Client: The target is an antibiotic biosynthesis monooxygenase from Ktedonobacterales, possibly a single domain of it: MIIVVFKHRPRAGVNLQEYDQFIKDLYLLGKQIPGFLSVSEYSAENGDRVAIEHFATMQALEQWRAFPEHIRMIQLGWERFYGSYTAQVCTTVSSVSWSVDSPVVKEEKG

The starting binder is a nanobody: DVQLQASGGGSVQAGGSLRLSCVASQNVENMILVGWYRQVPGSQRERVALILSLGTFYAGSVEGRFTISRDNAKNSIYLQMNNLKPEDSAVYYCRALYDGQYWGQGTQVTVSS

In silico complex, binder last:
């Protein structure tokens, strides 16, 4: 399991509806990649955005990175949309989950 | 710059069909994605159907009823809408992503029960 923490901020003055559409399109393209398992998107009140991306393998992430339309989206981001971003590639050391709908703590090591 | 001209909207009874057309000023095969969105008043635009490089996307609410296609020779994209429902009523927009984001003018689809 490979996790990518993609933190990003819109460029000053960008239309935020267009920005959010650009990000949604990015992940629609990503879902075509075998082994792109999921993405969760979050927004902070200060304008920062975070996406938590899950890949089955490093090879799946490398396929996504090499995907020509992804590369074109990166270039659009540089030209028109991003103010800044970071992407941290991580592996899971351990995980703990709980839900009120199934109130049993689930623990997994990574 | 890409210019998009949408047409084919109208009024139809539930269960009926409509075909939307969108003509682009540039080759649609070179775009990162092309397709159709819709919007009801007071809501954000939602994806309906898109052509992507590795396949197509359909919203769950339209899958099996709508078919997106393109004709590269005519620089056109189409949305065949079958078995229409009142909840399909919206303004439909064609969209292209290329060297920027481009939207067509809306075309109204109204489905009466």

Where do they meet?

Consultant: On a mostly helical surface of the target, with acidic Glu18, Asp25 and Glu69, polar Gln21 and Gln32, basic Arg72 and Arg80, and hydrophobic residues including Leu28, Leu29, Phe67, Met73, Leu76 and Phe81. All three binder CDR loops take part, along with some framework. Numbering runs sequentially along each chain, without an antibody scheme. Every structure and binding effect here comes from computation, with nothing measured. Each round is compared with the reference, the best design so far.

Client: The first round is Ser53→Glu + Leu54→His in CDR2. Ser53 rests against the target's Glu69, while Leu54 contacts Phe67 and Gln32, with a backbone hydrogen bond to the latter. What happens?

Consultant: The pair ranks lower. His54 retains only Phe67, and binder positions 54 and 55 both lose their backbone bonds to Gln32. Glu53 also puts a negative charge beside Glu69. Repulsion and lost bonds may both contribute.

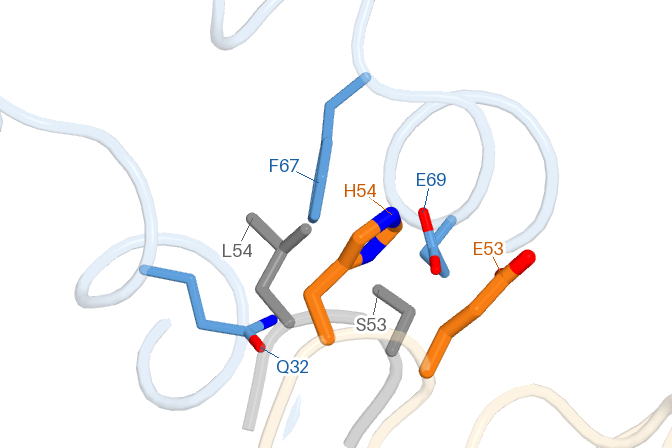
Ser53→Glu + Leu54→His near the target's Gln32, Phe67 and Glu69, with old side chains gray, new ones orange and target residues blue. Each close-up shows one of several predicted models, with close polar atoms joined by dashes; some don't hold up in repeat predictions, and the text doesn't count them.

Client: What about Asp99→Tyr in CDR3? Asp99 bonds through its backbone to the target's Arg80.

Consultant: Predicted binding is weaker. That bond survives, and the binder's Leu97 even gains contact with the target's Asp25, so the contacts don't explain it.

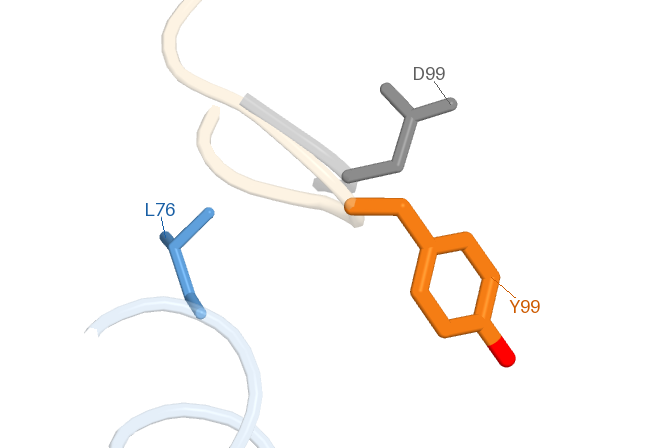
Asp99→Tyr, shown with the target's Leu76.

Client: And Ser53→Gly, removing the side chain that meets the target's Glu69?

Consultant: The ranking is about the same, so the reference stays. Gly53 only grazes the target. The binder's Ile32 loses contact with Leu29 and Glu69, while its Leu52 gains a backbone bond to Gln32. These shifts may roughly cancel.

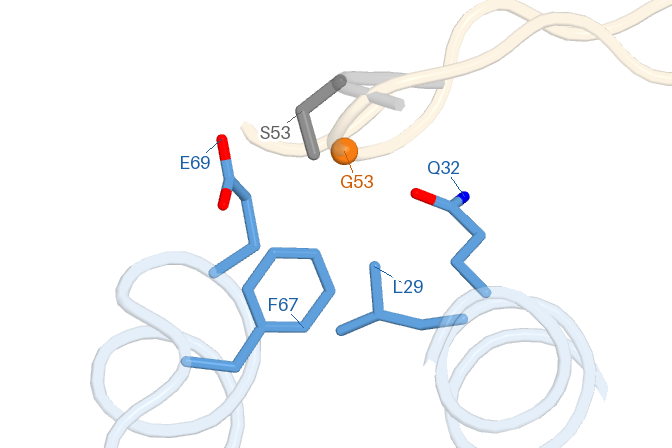
Ser53→Gly among the target's Leu29, Gln32, Phe67 and Glu69.

Client: Next comes Leu50→Lys + Phe57→Leu in CDR2. Leu50 just brushes the target's Leu28, and Phe57 lies against it.

Consultant: The predicted effect is negative. The binder cannot be placed reliably, leaving no new contacts to interpret. A charge near hydrophobic Leu28 could be costly, but neither substitution is isolated.

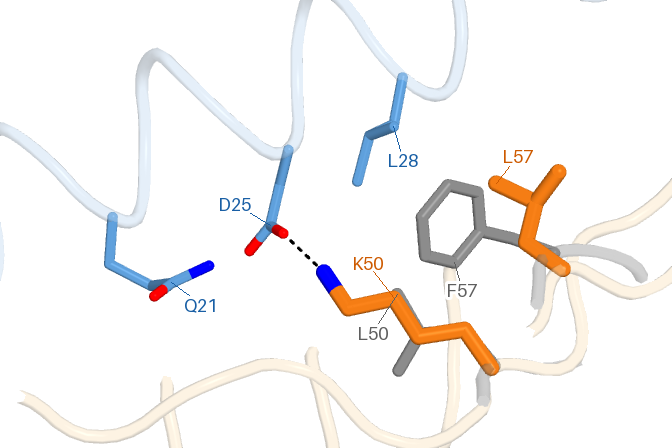
Leu50→Lys + Phe57→Leu, with the target's Gln21, Asp25 and Leu28.

Client: How does Phe57→Asn fare, replacing that same ring on the target's Leu28?

Consultant: It ranks higher and becomes the reference. Asn57 hardly reaches Leu28. The binder's Leu52 also loses Leu28 and its Gly55 loses the bond to Gln32, while Leu97 gains the target's Asp25. The ring seems dispensable, though these contacts offer no clear reason for the gain.

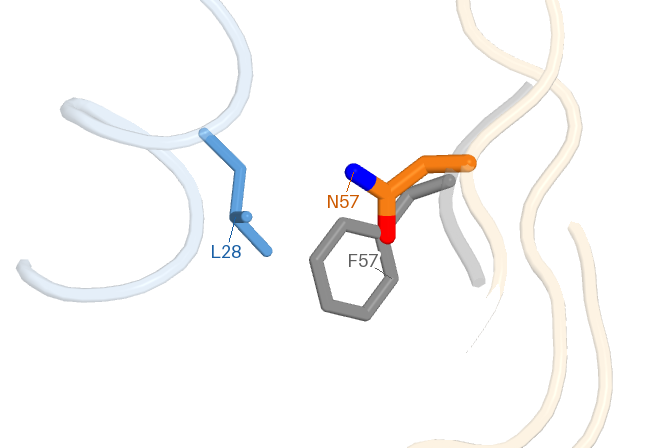
Phe57→Asn beside the target's Leu28.

Client: Now Leu54→Asp + Gly55→Lys. Leu54 has its backbone bond to the target's Gln32 and contacts both Gln32 and Phe67; Gly55 only skims Gln32.

Consultant: Together they are predicted to boost binding, and both join Asn57 in the reference. Asp54 has no lasting target contact, but Lys55 lies against Gln32. The binder's Leu52 now meets Leu28 and Leu29 and takes over the backbone bond to Gln32. The loop probably seats better, although neither substitution can take the credit alone.

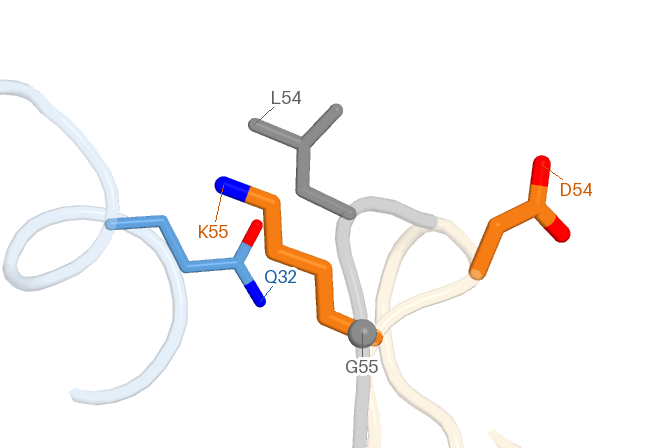
Leu54→Asp + Gly55→Lys near the target's Gln32, with the old binder laid onto the new pose.

Client: What of Ile32→Val + Leu52→Ile? Ile32, in CDR1, touches the target's Glu69, Arg72 and Met73. Leu52 has those contacts with Leu28, Leu29 and Gln32.

Consultant: This design ranks far lower. Val32 keeps the same partners, but Ile52 and the binder's Asn57 both lose Leu28. Hydrogen bonds gained elsewhere, to the target's Asp25 and Glu18, do not compensate. A shorter side chain at 32 or earlier branching at 52 may loosen the fit.

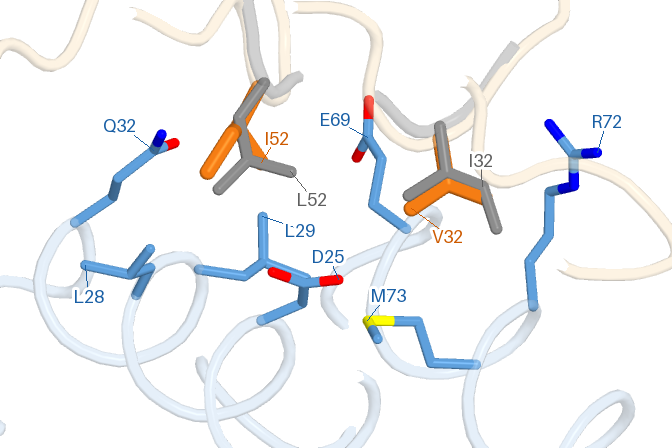
Ile32→Val + Leu52→Ile, with the target's Asp25, Leu28, Leu29, Gln32, Glu69, Arg72 and Met73.

Client: Take Ser53→Tyr. In this reference, Ser53 both touches and hydrogen-bonds to the target's Glu69.

Consultant: Predicted binding is much weaker. Tyr53 still touches Glu69 but without the bond, and the binder's Ile32 and Asn57 lose Glu69 and Leu28, respectively. Since glycine was tolerated earlier, crowding by the ring seems likelier than the missing bond as the cause.

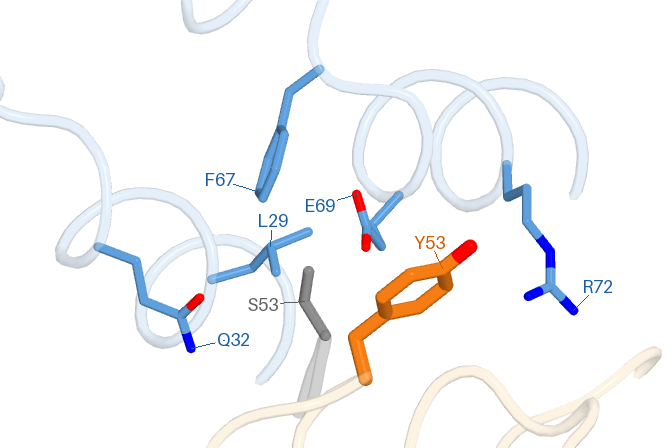
Ser53→Tyr amid the target's Leu29, Gln32, Phe67, Glu69 and Arg72.

Client: And Lys55→Ile, where the lysine lies along the target's Gln32?

Consultant: The predicted effect is strongly negative. Ile55 still reaches Gln32, but the binder's Leu52 loses its backbone bond there and Asn57 leaves Leu28. Isoleucine branches close to the backbone and may disfavor a loop shape that glycine and lysine can accommodate.

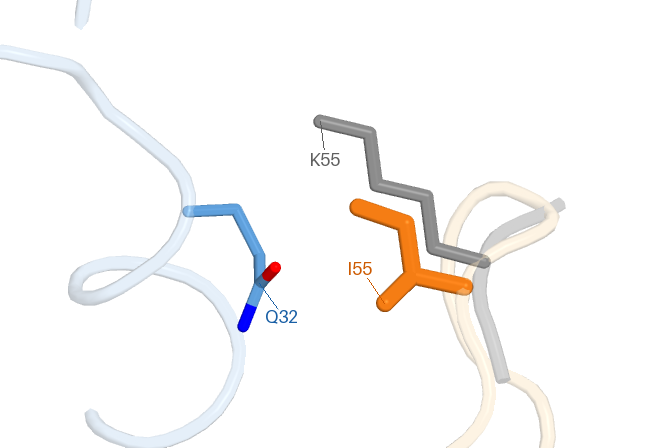
Lys55→Ile next to the target's Gln32.

Client: Then Ile32→Phe + Arg95→Leu. Ile32 sits against the target's Glu69, Arg72 and Met73. Arg95, in CDR3, contacts Gln21 and forms a salt bridge with Asp25.

Consultant: The combination ranks much lower, and its position on the target is too uncertain to describe. Added bulk at 32, the loss of a polar partner for Asp25, or both could be responsible.

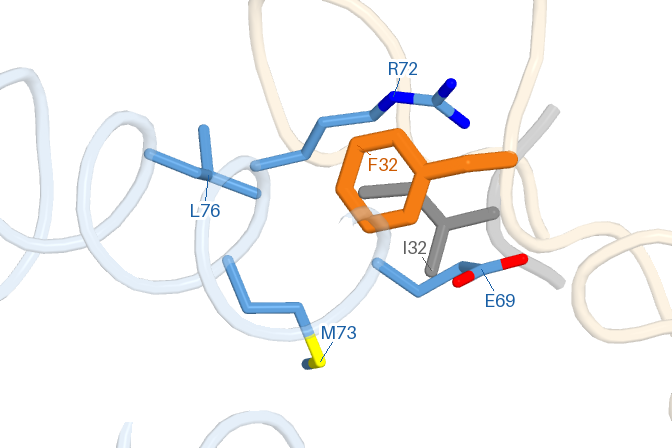
The Ile32→Phe substitution, with the target's Glu69, Arg72, Met73 and Leu76.

Client: What does Arg95→Tyr do, given the arginine's contact with the target's Gln21 and salt bridge to Asp25?

Consultant: Predicted binding is stronger, and Tyr95 enters the reference. It rests on both Gln21 and Asp25 and hydrogen-bonds to Asp25. Elsewhere, the binder's Arg47 gains Leu28, Leu52 gains side-chain contact with Gln32, and Ser53 moves from Glu69 to Phe67. The ring plausibly supplies broad contact while its hydroxyl satisfies the acid, making a positive charge unnecessary.

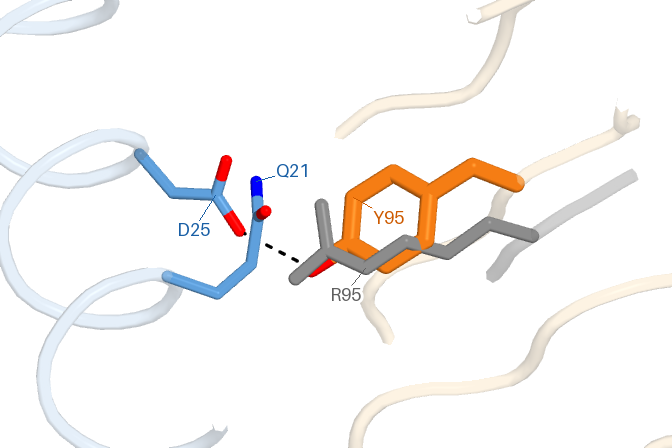
Arg95→Tyr with the target's Gln21 and Asp25.

Client: Suppose Tyr95→Leu replaces that ring on the target's Gln21 and Asp25, along with its hydrogen bond.

Consultant: That is predicted to diminish binding sharply. Leu95 scarcely reaches Asp25. The binder's framework Tyr37 picks up a bond to Asp25, but its Leu97 loses that residue and Gln101 loses Gln21. Arginine and tyrosine both offer reach and a hydrogen-bond donor, which this position seems to need.

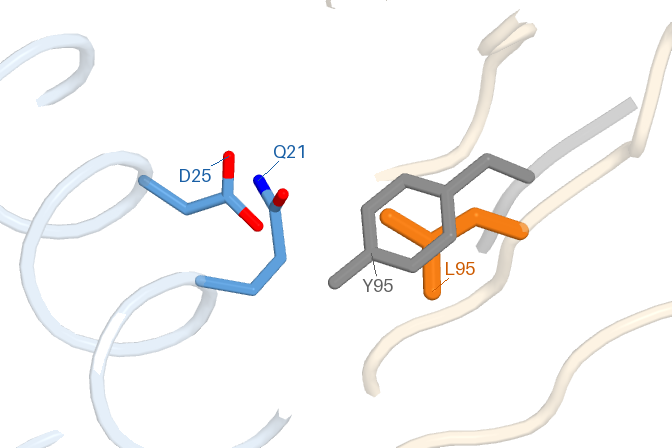
Tyr95→Leu with the target's Gln21 and Asp25.

Client: How about Leu52→Tyr? The leucine now nestles against the target's Leu28, Leu29 and Gln32.

Consultant: It ranks lower. Tyr52 keeps Leu29 and Gln32 but misses Leu28, and the binder's Ser53 loses Phe67. Isoleucine missed Leu28 too, suggesting that leucine's shape is well suited to spanning both target leucines.

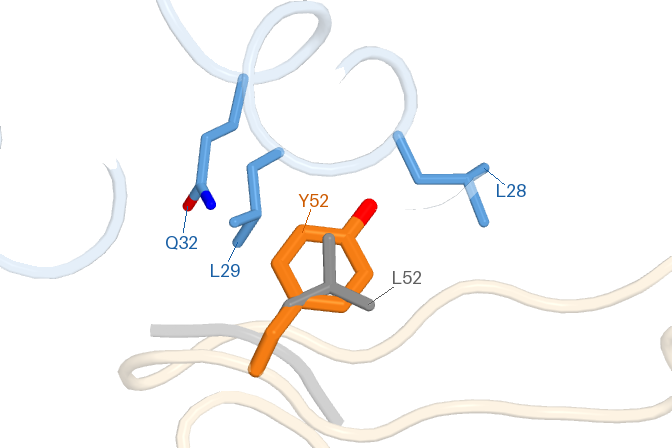
Leu52→Tyr against the target's Leu28, Leu29 and Gln32.

Client: Consider Gln101→Thr in CDR3. Gln101 bonds to the backbone of the target's Glu18 and contacts Glu18, Gln21 and Phe81.

Consultant: Predicted binding is essentially unchanged, and the reference keeps glutamine. Thr101 gives up Phe81 but still touches Glu18 and Gln21, and hydrogen-bonds to Glu18. A shorter polar residue apparently serves about as well.

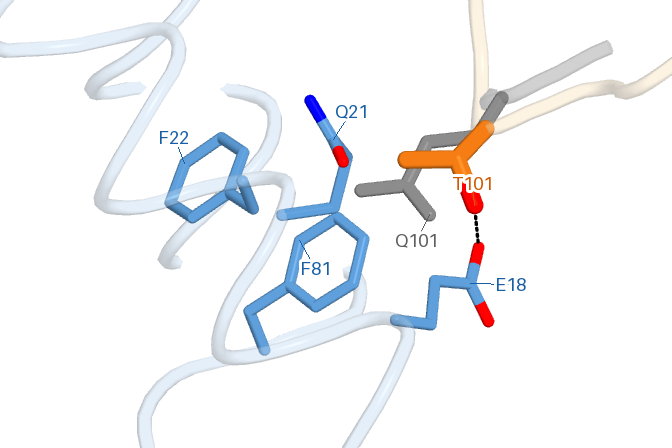
Gln101→Thr, with the target's Glu18, Gln21, Phe22 and Phe81.

Client: And Tyr98→Ser, also in CDR3? Tyr98 has only glancing contact with the target's Arg72 and Leu76.

Consultant: The predicted effect is neutral, so Tyr98 stays. Serine is just as marginal a neighbor to both, which suggests the ring contributes little to the interface.

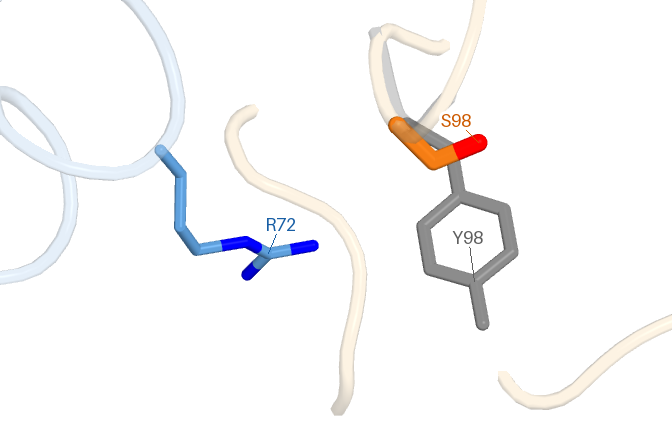
Tyr98→Ser near the target's Arg72.

Client: What follows from Ile32→Trp, at the spot touching the target's Glu69, Arg72 and Met73?

Consultant: It ranks far lower. Trp32 keeps those partners and adds Leu29, but the binder's Asn30 loses its backbone bond to Arg72 and Ser53 loses Phe67. The large ring probably pushes its neighbors out of place.

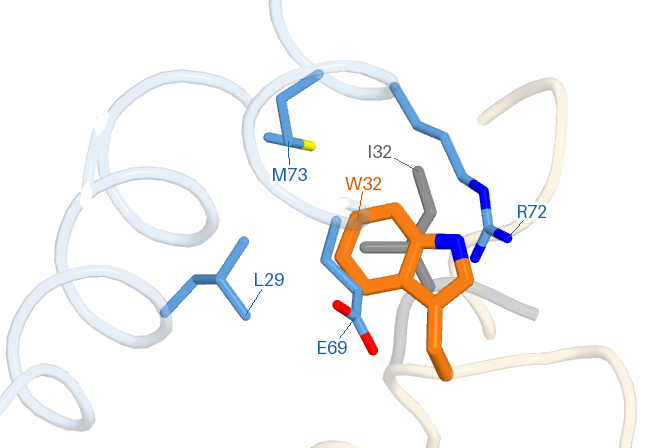
Ile32→Trp among the target's Leu29, Glu69, Arg72 and Met73.

Client: And Asn30→Asp in CDR1, where Asn30 makes that backbone bond to the target's Arg72?

Consultant: The ranking holds level, and Asn30 stays. Asp30 keeps the bond and forms no salt bridge, consistent with the backbone doing the work here.

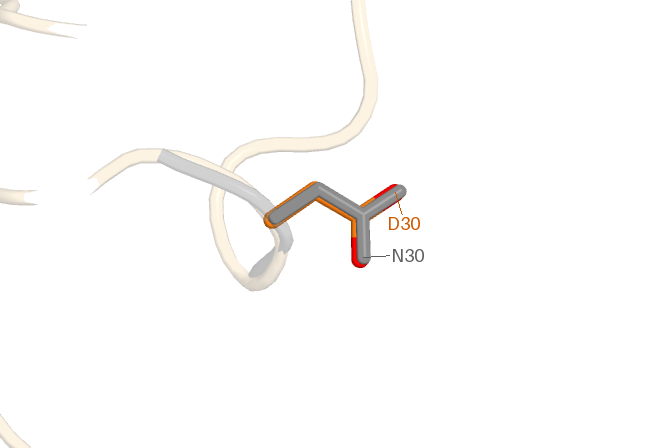
Asn30→Asp, with no target residue close enough to be drawn.

Client: Which design is best overall?

Consultant: The one carrying Leu54→Asp + Gly55→Lys + Phe57→Asn + Arg95→Tyr. It ranks far higher than the start, and its interface is predicted with confidence.

Its sequence is: DVQLQASGGGSVQAGGSLRLSCVASQNVENMILVGWYRQVPGSQRERVALILSDKTNYAGSVEGRFTISRDNAKNSIYLQMNNLKPEDSAVYYCYALYDGQYWGQGTQVTVSS

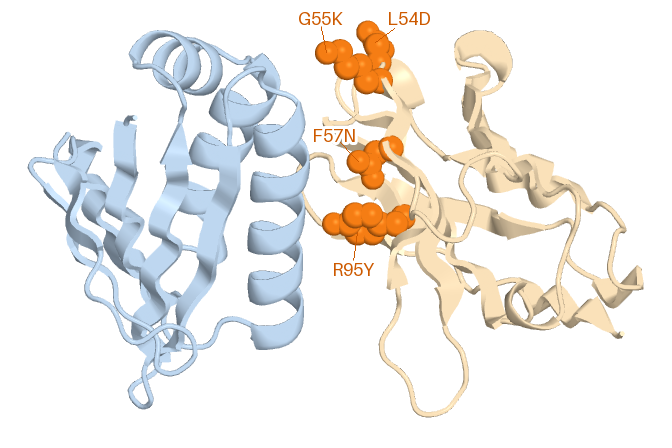
The whole final complex, with the target pale blue, the binder pale orange and side chains that differ from the start as orange spheres.

Client: So what does this target want from a binder?

Consultant: The predictions favor a long hydrogen-bond donor at binder position 95, facing the target's Gln21 and Asp25, with tyrosine ahead of arginine. They favor medium-sized aliphatic residues at two other sites: Ile32 against the target's Glu69, Arg72 and Met73, and Leu52 across its Leu28, Leu29 and Gln32. The rest of CDR2 does best with a small residue at 53, Asp54 paired with Lys55, and asparagine over phenylalanine at 57.

The binder's Leu33, Tyr37, Arg47, Leu97 and Trp103 complete the modelled interface, though none was varied. Its positions 30 and 99 make backbone bonds to the target's arginines, and 101 accepts either glutamine or threonine. Position 98 appears to matter little.

The predictions disfavor tryptophan at binder position 32, tyrosine at 52, 53 or 99, isoleucine at 55 and leucine at 95. An acid at 53, beside the target's Glu69, is also suspect, though it appears only within a pair of substitutions.